# Tuning a nanobody against a DUF4253 domain

The target is a DUF4253 domain-containing protein from Gammaproteobacteria: MNEFDIIKEKKTNGANYDLSSEDIINKLIDWNSKYGVSISHVDHNRFEISFTTLPDNLEALAQDIYSFCPDIIEQGYGCLDEMIEMFEESEQLIPDSIKEQIEGVDLNDDGYGLKVLQNVMSKDKKLVLWWD

The starting binder is a nanobody: EVKLVESGGGLVQPGGSLRLSCAASGSTVVFFLMGWYRQTPGKQRDLVADIGFTGRTNYGDSVKGRFTISRDNTKNTVYLQMNSLKPEDTAVYYCYGFFTPTSEYWGQGTQVTVSS

Computed backbone of the complex, before any changes:
């Protein structure tokens, strides 16, 4: 029994990035062999992933995740500077969750989203992956 | 605690229009993705539409060209404009969103009924 068969059942894919359900399953099998993974909240274009074990240095894994799921940066963690600007322009307080995610990260760095991704992974070992 | 609250559902004739709204309340957050699913009795929830923080949209095949999703990021609110409604659009419509690291949020649902 394949623990990732739910991906087939839900027909989960990243069609906007030419990523099939089979491509996703193959990636999950690979990550499971290296880190131990489980998935939940599986839907047509997203799921939550949990890692059992992470490497001490997250840079290579973060890049691998970004290559597999570009939206986690392009529509997520790489947009925090825009989100902060929105709160400031609206005279609203910046959410504590954003402050925690950017701790120690220079938002002027072009690649800052990958550093934020590493911060998030180091705290929770969990991510939402999505393709929109 | 963050809570999603839908409004705008109701009874409408075929060919009519409705506008759904969903607002987040509670703690200040920004959803990476917000959207709408719908469910008819005995079936799984189906995607209607979703929209990312940057404005990128995705639509279910059966609603393309008839429904339009939009969002107001400063109000943490998502809207669904439903035009040219058909009886097969009758369902409970659920607002959905997530923000990182891992939280998935659903509204309680609002009934849309399309009947002559």
């Amino acid at each position: 029994m394949n623990e990732f068969d739910i991906i087939k059942e839900k027909k989960t894919n990243g069609a906007n990035y030419d990523l099939s359900s089979e491509d996703i399953i193959n990636k999950l099998i690979d990550w499971n062999s290296k880190y131990g993974v489980s998935i939940s909240h599986v839907d047509h274009n997203r799921f939550e992933i949990s890692f059992t074990t992470l490497p001490d240095n997250l840079e290579a894994l973060a890049q691998d995740i970004y290559s597999f799921c570009p939206d986690i940066i392009e529509q997520g963690y790489g947009c925090l500077d825009e989100m902060i600007e929105m709160f400031e322009e609206s005279e609203q307080l910046i959410p504590d969750s954003i402050k925690e995610q950017i701790e120690g990260v220079d938002l002027n760095d072009d690649g800052y989203g990958l550093k934020v991704l590493q911060n998030v992974m180091s705290k929770d070992k969990k991510l939402v992956l999505w393709w929109d | 605690e963050v809570k999603l609250v839908e409004s705008g559902g109701g009874l409408v004739q075929p060919g009519g229009s409705l506008r759904l709204s969903c607002a987040a309340s509670g703690s200040t957050v920004v959803f990476f993705l917000m959207g709408w699913y719908r469910q008819t009795p005995g079936k799984q929830r189906d995607l209607v539409a979703d929209i990312g923080f940057t404005g990128r949209t995705n639509y279910g095949d059966s609603v393309k060209g008839r429904f339009t999703i939009s969002r107001d990021n400063t109000k943490n609110t998502v809207y669904l404009q439903m035009n040219s409604l058909k009886p097969e659009d009758t369902a409970v419509y659920y607002c959905y969103g997530f923000f990182t690291p891992t939280s998935e949020y659903w509204g309680q649902g609002t009934q849309v009924t399309v009947s002559s």

The site combines a helical face, including target Tyr77, Leu80 and Met83, with strands carrying Arg46, Val128 and Trp130. Acidic residues such as Asp71, Glu82 and Asp132 lie around it. All three binder CDRs and part of the framework make contact. Numbering is sequential along each chain, without an antibody scheme.

Every structure and binding effect here is computed, and none has been measured. Each round mutates the parent sequence, meaning the best design so far.

## Round 1: p.Val29Leu/p.Phe32Leu

This CDR1 pair is predicted to bind worse. Binder Phe32 lies against target Gly76, Tyr77, Leu80, Met83 and Trp130, whereas leucine keeps only Gly76 and Trp130. Position 29 merely loses a glancing contact, so the missing ring is the likelier cause.

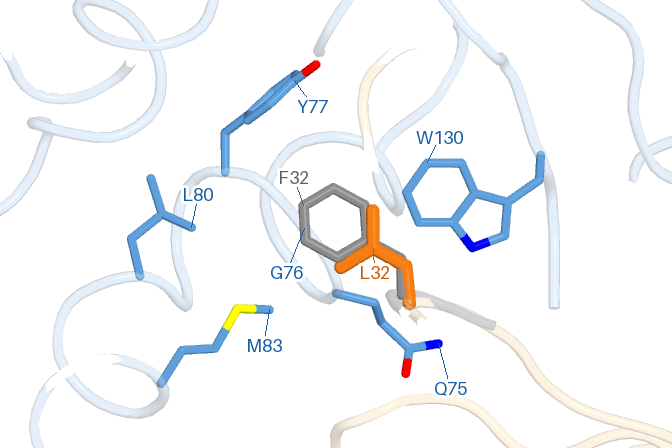
The p.Phe32Leu mutation beside target Tyr77, Leu80, Met83 and Trp130, with the old side chain gray, the new one orange and target residues blue. Throughout, dashed lines are the polar contacts of just the one model drawn; some don't hold up in repeat predictions, and the text doesn't count them.

## Round 2: p.Leu33Met/p.Thr54Arg

Predicted binding is better, and both mutations enter the parent sequence. In CDR2, Thr54 offered a hydrogen bond to target Gln75. Arginine holds Gln75 through its backbone, reaches the main chain of Glu74 and Gly78, and forms a salt bridge with Glu82. In CDR1, Met33 settles on target Trp130, where leucine only brushed Asp132. Either could contribute.

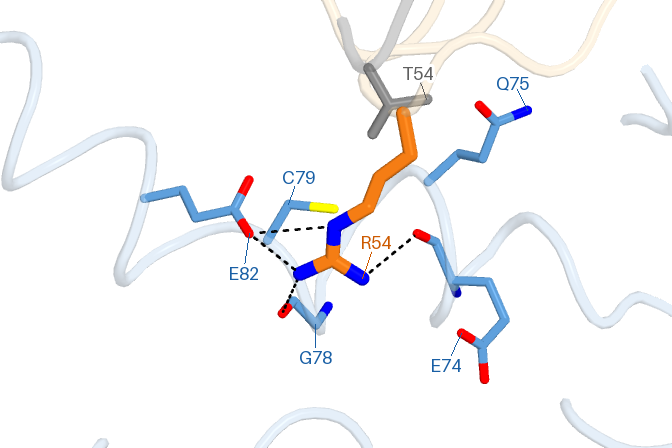
The p.Thr54Arg mutation with target Glu74, Gln75, Gly78 and Glu82.

## Round 3: p.Arg56Asp

This CDR2 charge reversal is predicted to bind far worse. Arg56 pairs with target Asp71 and hydrogen-bonds to Tyr17 and Gln75. Aspartate gives up those interactions and puts a negative charge near Asp71, probably turning attraction into repulsion.

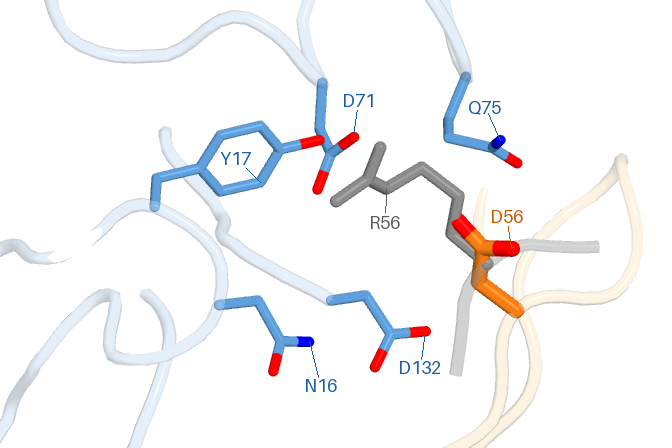
The p.Arg56Asp mutation with target Tyr17, Asp71 and Gln75.

## Round 4: p.Thr100Val

Predicted binding is about the same, and the parent sequence stands. The similarly shaped valine trades this CDR3 threonine's hydrogen bond to target Tyr77 for packing against Tyr77 and Gln101. The hydroxyl appears dispensable.

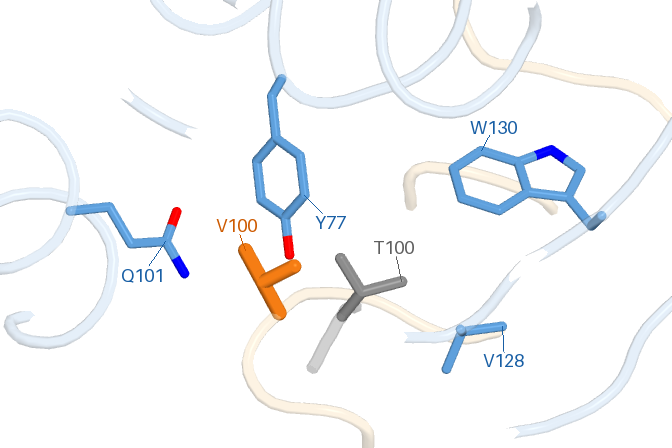
The p.Thr100Val mutation with target Tyr77 and Gln101.

## Round 5: p.Thr28Val/p.Arg54Leu

The model has this pair binding worse. Leu54 rests on target Cys79 and Glu82 but cannot supply arginine's salt bridge or side-chain hydrogen bonds. CDR1 position 28 only grazes the target either way, so I suspect the loss of arginine.

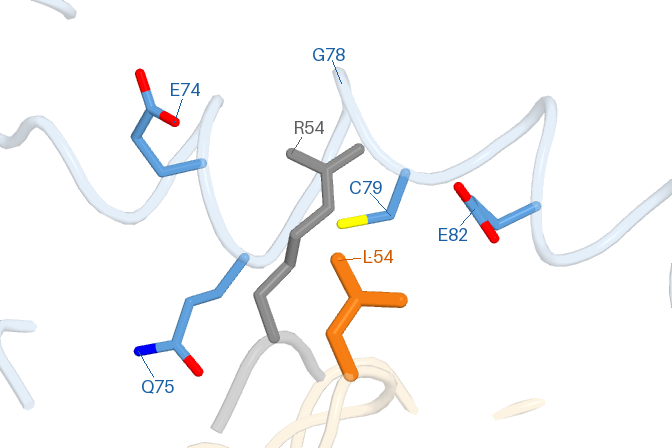
The p.Arg54Leu mutation with target Glu74, Gly78, Cys79 and Glu82.

## Round 6: p.Gly52Thr/p.Phe53Ser

These CDR2 mutations give far worse predicted binding. Phe53 covers target Cys79, Glu82, Met83 and Met86, a surface that little serine scarcely reaches. Thr52 gains a hydrogen bond to Gln75 but loses glycine's backbone bond to Asp132. Uncovering the methionines is plausibly costly, though the effects are not separated.

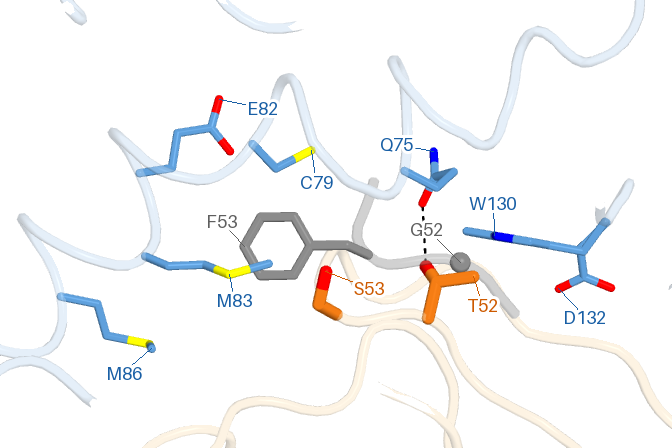
The p.Gly52Thr/p.Phe53Ser pair with target Gln75, Met83, Met86 and Asp132.

## Round 7: p.Gly52Leu

This mutation leaves predicted binding essentially unchanged and is not kept. Leucine fits against target Gln75 and Asp132, while the backbone bonds from binder 52 to Asp132 and from Phe53 to Gln75 disappear. There is room for a side chain, but gains and losses seem to cancel.

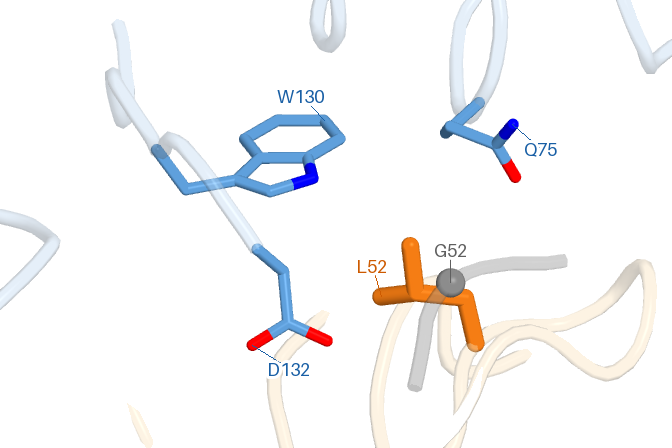
The p.Gly52Leu mutation with target Gln75 and Asp132.

## Round 8: p.Asp50Thr/p.Phe53Val

The design is predicted to bind far worse. At the start of CDR2, Asp50 hydrogen-bonds to target Asn45 but sits near the like-charged Asp132. Threonine bonds to Asp132 instead, which looks reasonable. Val53, however, retains only Met83 from phenylalanine's patch, again suggesting that position 53 needs a broad side chain.

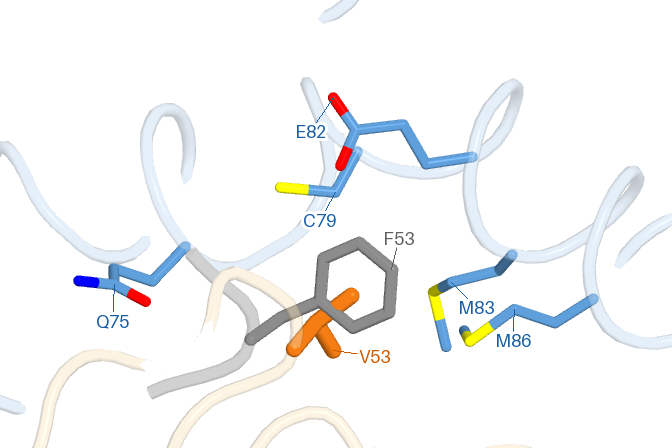
The p.Phe53Val mutation with target Cys79, Glu82, Met83 and Met86.

## Round 9: p.Thr28Asp/p.Val29Gly

The binding prediction hardly moves, so neither mutation is retained. Both original residues skim the target near Phe87. Asp28 makes no lasting contact and Gly29 still skims, consistent with this end of CDR1 being peripheral.

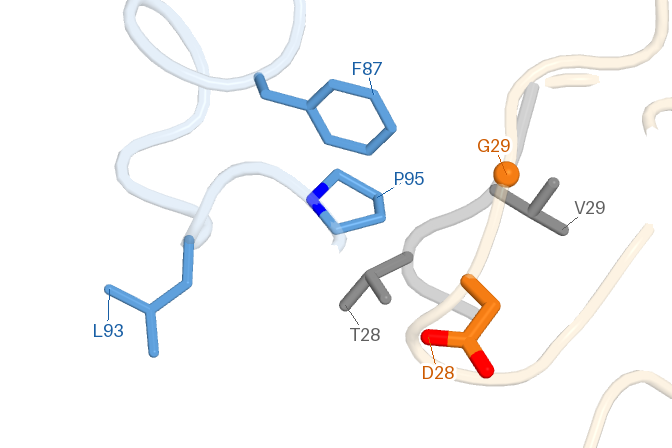
The p.Thr28Asp/p.Val29Gly pair with target Phe87, Leu93 and Pro95.

## Round 10: p.Asp50Tyr/p.Asn58Met

Computed binding is far worse with this CDR2 pair. Tyr50 keeps the hydrogen bond to target Asn45 and adds one to the Trp131 backbone, while position 58 shifts from Asp132 to Asn45. Elsewhere, binder Tyr37 loses its bond to target Arg46, and Phe53 leaves Met86. The added bulk may disturb the fit, but the contacts do not clearly explain so large a drop.

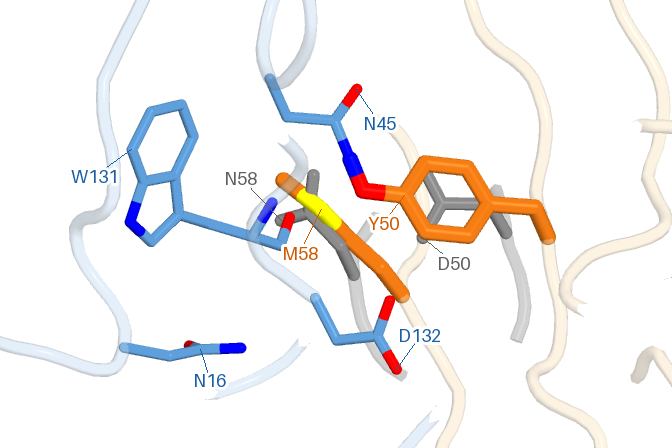
The p.Asp50Tyr/p.Asn58Met pair with target Asn45, Trp131 and Asp132.

## Round 11: p.Asp50Trp/p.Phe98Tyr

This combination is expected to bind far worse. Trp50 gives up the Asn45 bond and lies against target Arg46 and Trp130. In CDR3, Tyr98 keeps Val128 but loses phenylalanine's contact with Trp130. Binder Gly55 and Arg56 also lose backbone bonds to target Gln75, so the larger rings may be displacing the loops.

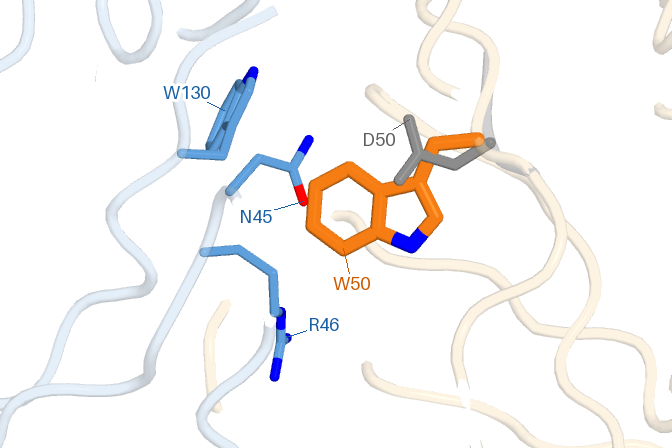
The p.Asp50Trp mutation with target Asn45, Arg46 and Trp130, the old binder overlaid on the new pose.

## Round 12: p.Phe53Trp

Tryptophan is predicted to bind better and joins the parent sequence. It preserves the packing on target Cys79, Glu82, Met83 and Met86 and adds a hydrogen bond to Glu82. Indole seems well suited, offering a broad face to the methionines and an NH to the acid. Binder Phe99 also gains contact with target Leu80 and Ser97.

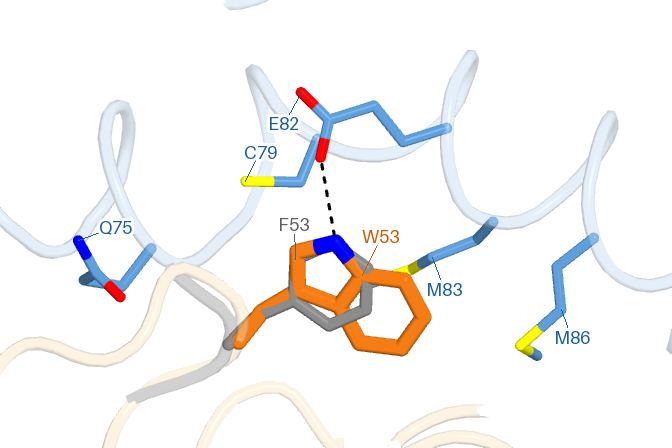
The p.Phe53Trp mutation with target Cys79, Glu82, Met83 and Met86.

## Round 13: p.Trp53Tyr

With tyrosine, predicted binding is worse. It still covers target Cys79, Glu82 and Met83, but loses Met86 and the hydrogen bonds to Glu82 and Gln75. A ring with a donor is apparently not enough without tryptophan's shape.

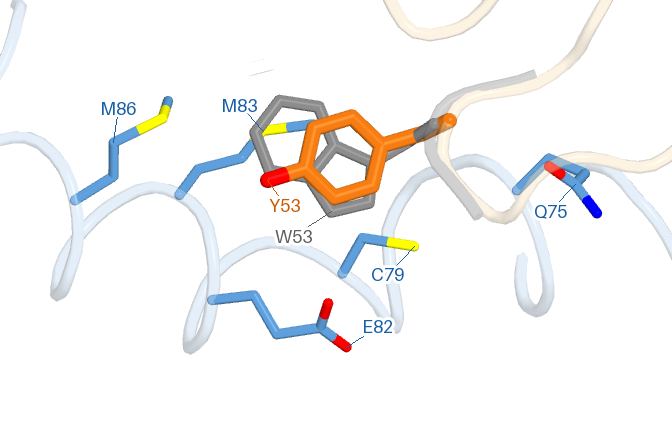
The p.Trp53Tyr mutation with target Gln75, Glu82, Met83 and Met86.

## Round 14: p.Gly52Thr/p.Phe99Leu

The pair is predicted to bind worse. In CDR3, Phe99 touches target Leu80, Ser97, Ile98 and Gln101, while leucine finds no stable partner. Thr52 again bonds to Gln75, as neighbouring Trp53 loses its own Gln75 bond and its Cys79 contact. Either mutation could be responsible.

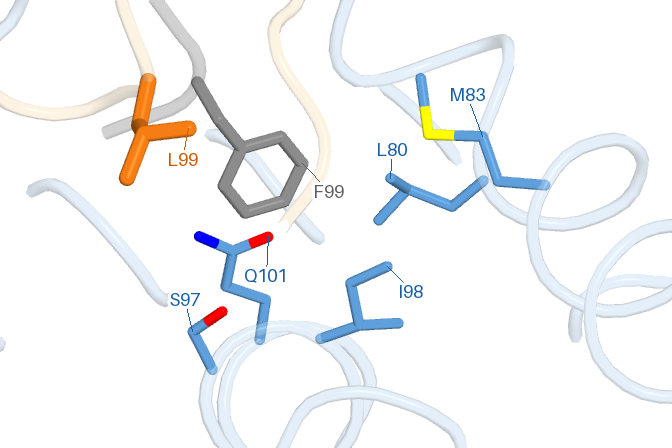
The p.Phe99Leu mutation with target Leu80, Ser97, Ile98 and Gln101.

## Round 15: p.Phe32Ile

On its own, this mutation makes predicted binding far worse. Isoleucine keeps target Trp130 but abandons Gly76, Tyr77, Leu80 and Met83. As with leucine in round 1, a smaller aliphatic group seems unable to span the gap between strand and helical face.

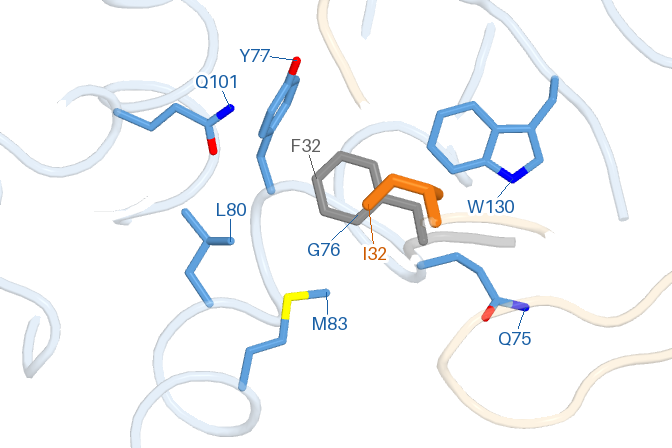
The p.Phe32Ile mutation with target Tyr77, Leu80, Met83 and Trp130.

## Round 16: p.Phe98Leu/p.Ser103Lys

This CDR3 pair is predicted to bind better and is carried forward. Leu98 keeps target Val128 and Trp130 while losing Arg46, and neither residue at 103 contacts the target steadily. Nearby, binder Pro101 gains a main-chain hydrogen bond with target Val128, and Thr100 bonds to Tyr77 and Gln101. Leucine may let the loop settle, or lysine may favor the acidic target from a distance; the pair cannot tell us which.

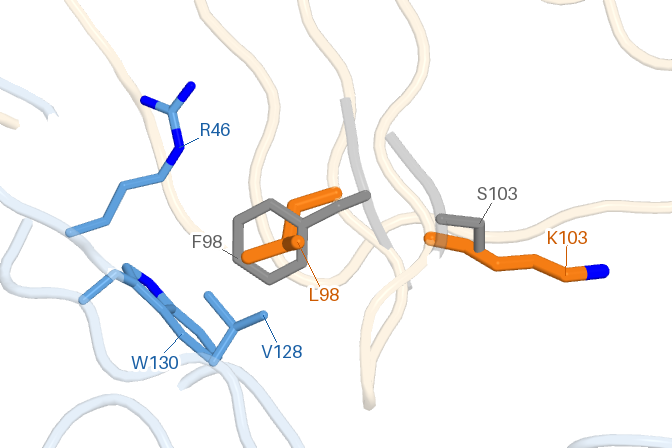
The p.Phe98Leu/p.Ser103Lys pair with target Arg46, Val128 and Trp130.

## Round 17: p.Tyr96Gln/p.Pro101Phe

These CDR3 mutations are predicted to bind far worse. Tyr96 packs against and hydrogen-bonds to target Arg46, whereas glutamine touches Trp130 instead. Phe101 keeps the main-chain bond to Val128 and adds packing on Ile72 and Tyr77, but binder Phe32 loses Trp130. Releasing Arg46 or removing proline's restraint on the loop may outweigh the new packing.

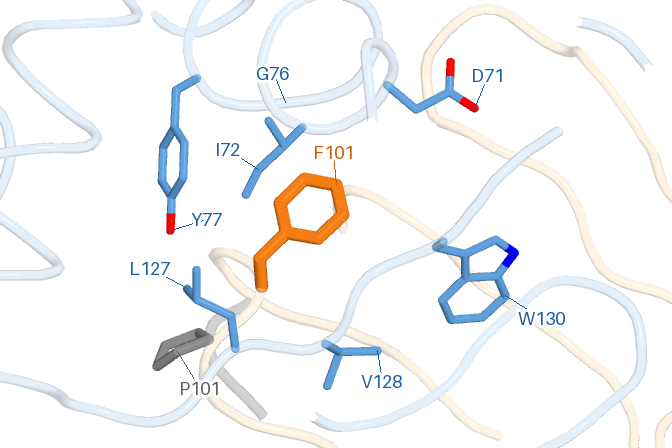
The p.Pro101Phe mutation with target Ile72, Tyr77 and Val128.

## The resulting design

The best design comes from round 16 and carries p.Leu33Met/p.Phe53Trp/p.Thr54Arg/p.Phe98Leu/p.Ser103Lys. It is predicted to bind far better than the start, with a confidently modelled interface.

Its sequence is: EVKLVESGGGLVQPGGSLRLSCAASGSTVVFFMMGWYRQTPGKQRDLVADIGWRGRTNYGDSVKGRFTISRDNTKNTVYLQMNSLKPEDTAVYYCYGLFTPTKEYWGQGTQVTVSS

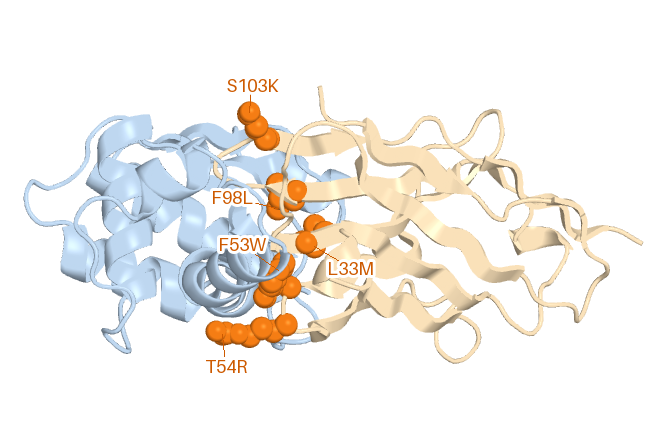
The final complex, with the target pale blue, the binder pale orange and side chains that differ from the start as orange spheres.

## What this target wants

The predictions favor large aromatics on the helical face: binder Phe32 bridging target Tyr77, Leu80, Met83 and Trp130, and binder Trp53 covering Met83 and Met86 while bonding to Glu82. They also favor arginines at binder 54 and 56, facing target Glu74, Glu82 and Asp71.

On the strands, the favored design places binder Met33 and Leu98 against target Trp130 and keeps Tyr37 and Tyr96 on Arg46, although these positions were never tested alone. Binder 28 and 29 look tolerant, as do leucine at 52 and valine at 100.

The predictions argue against shrinking 32 or 53 and against an acid at 56. More tentatively, since the evidence comes from paired mutations, they discourage bulky rings at 50, threonine at 52, leucine at 54 or 99, and replacing Tyr96 and Pro101 together.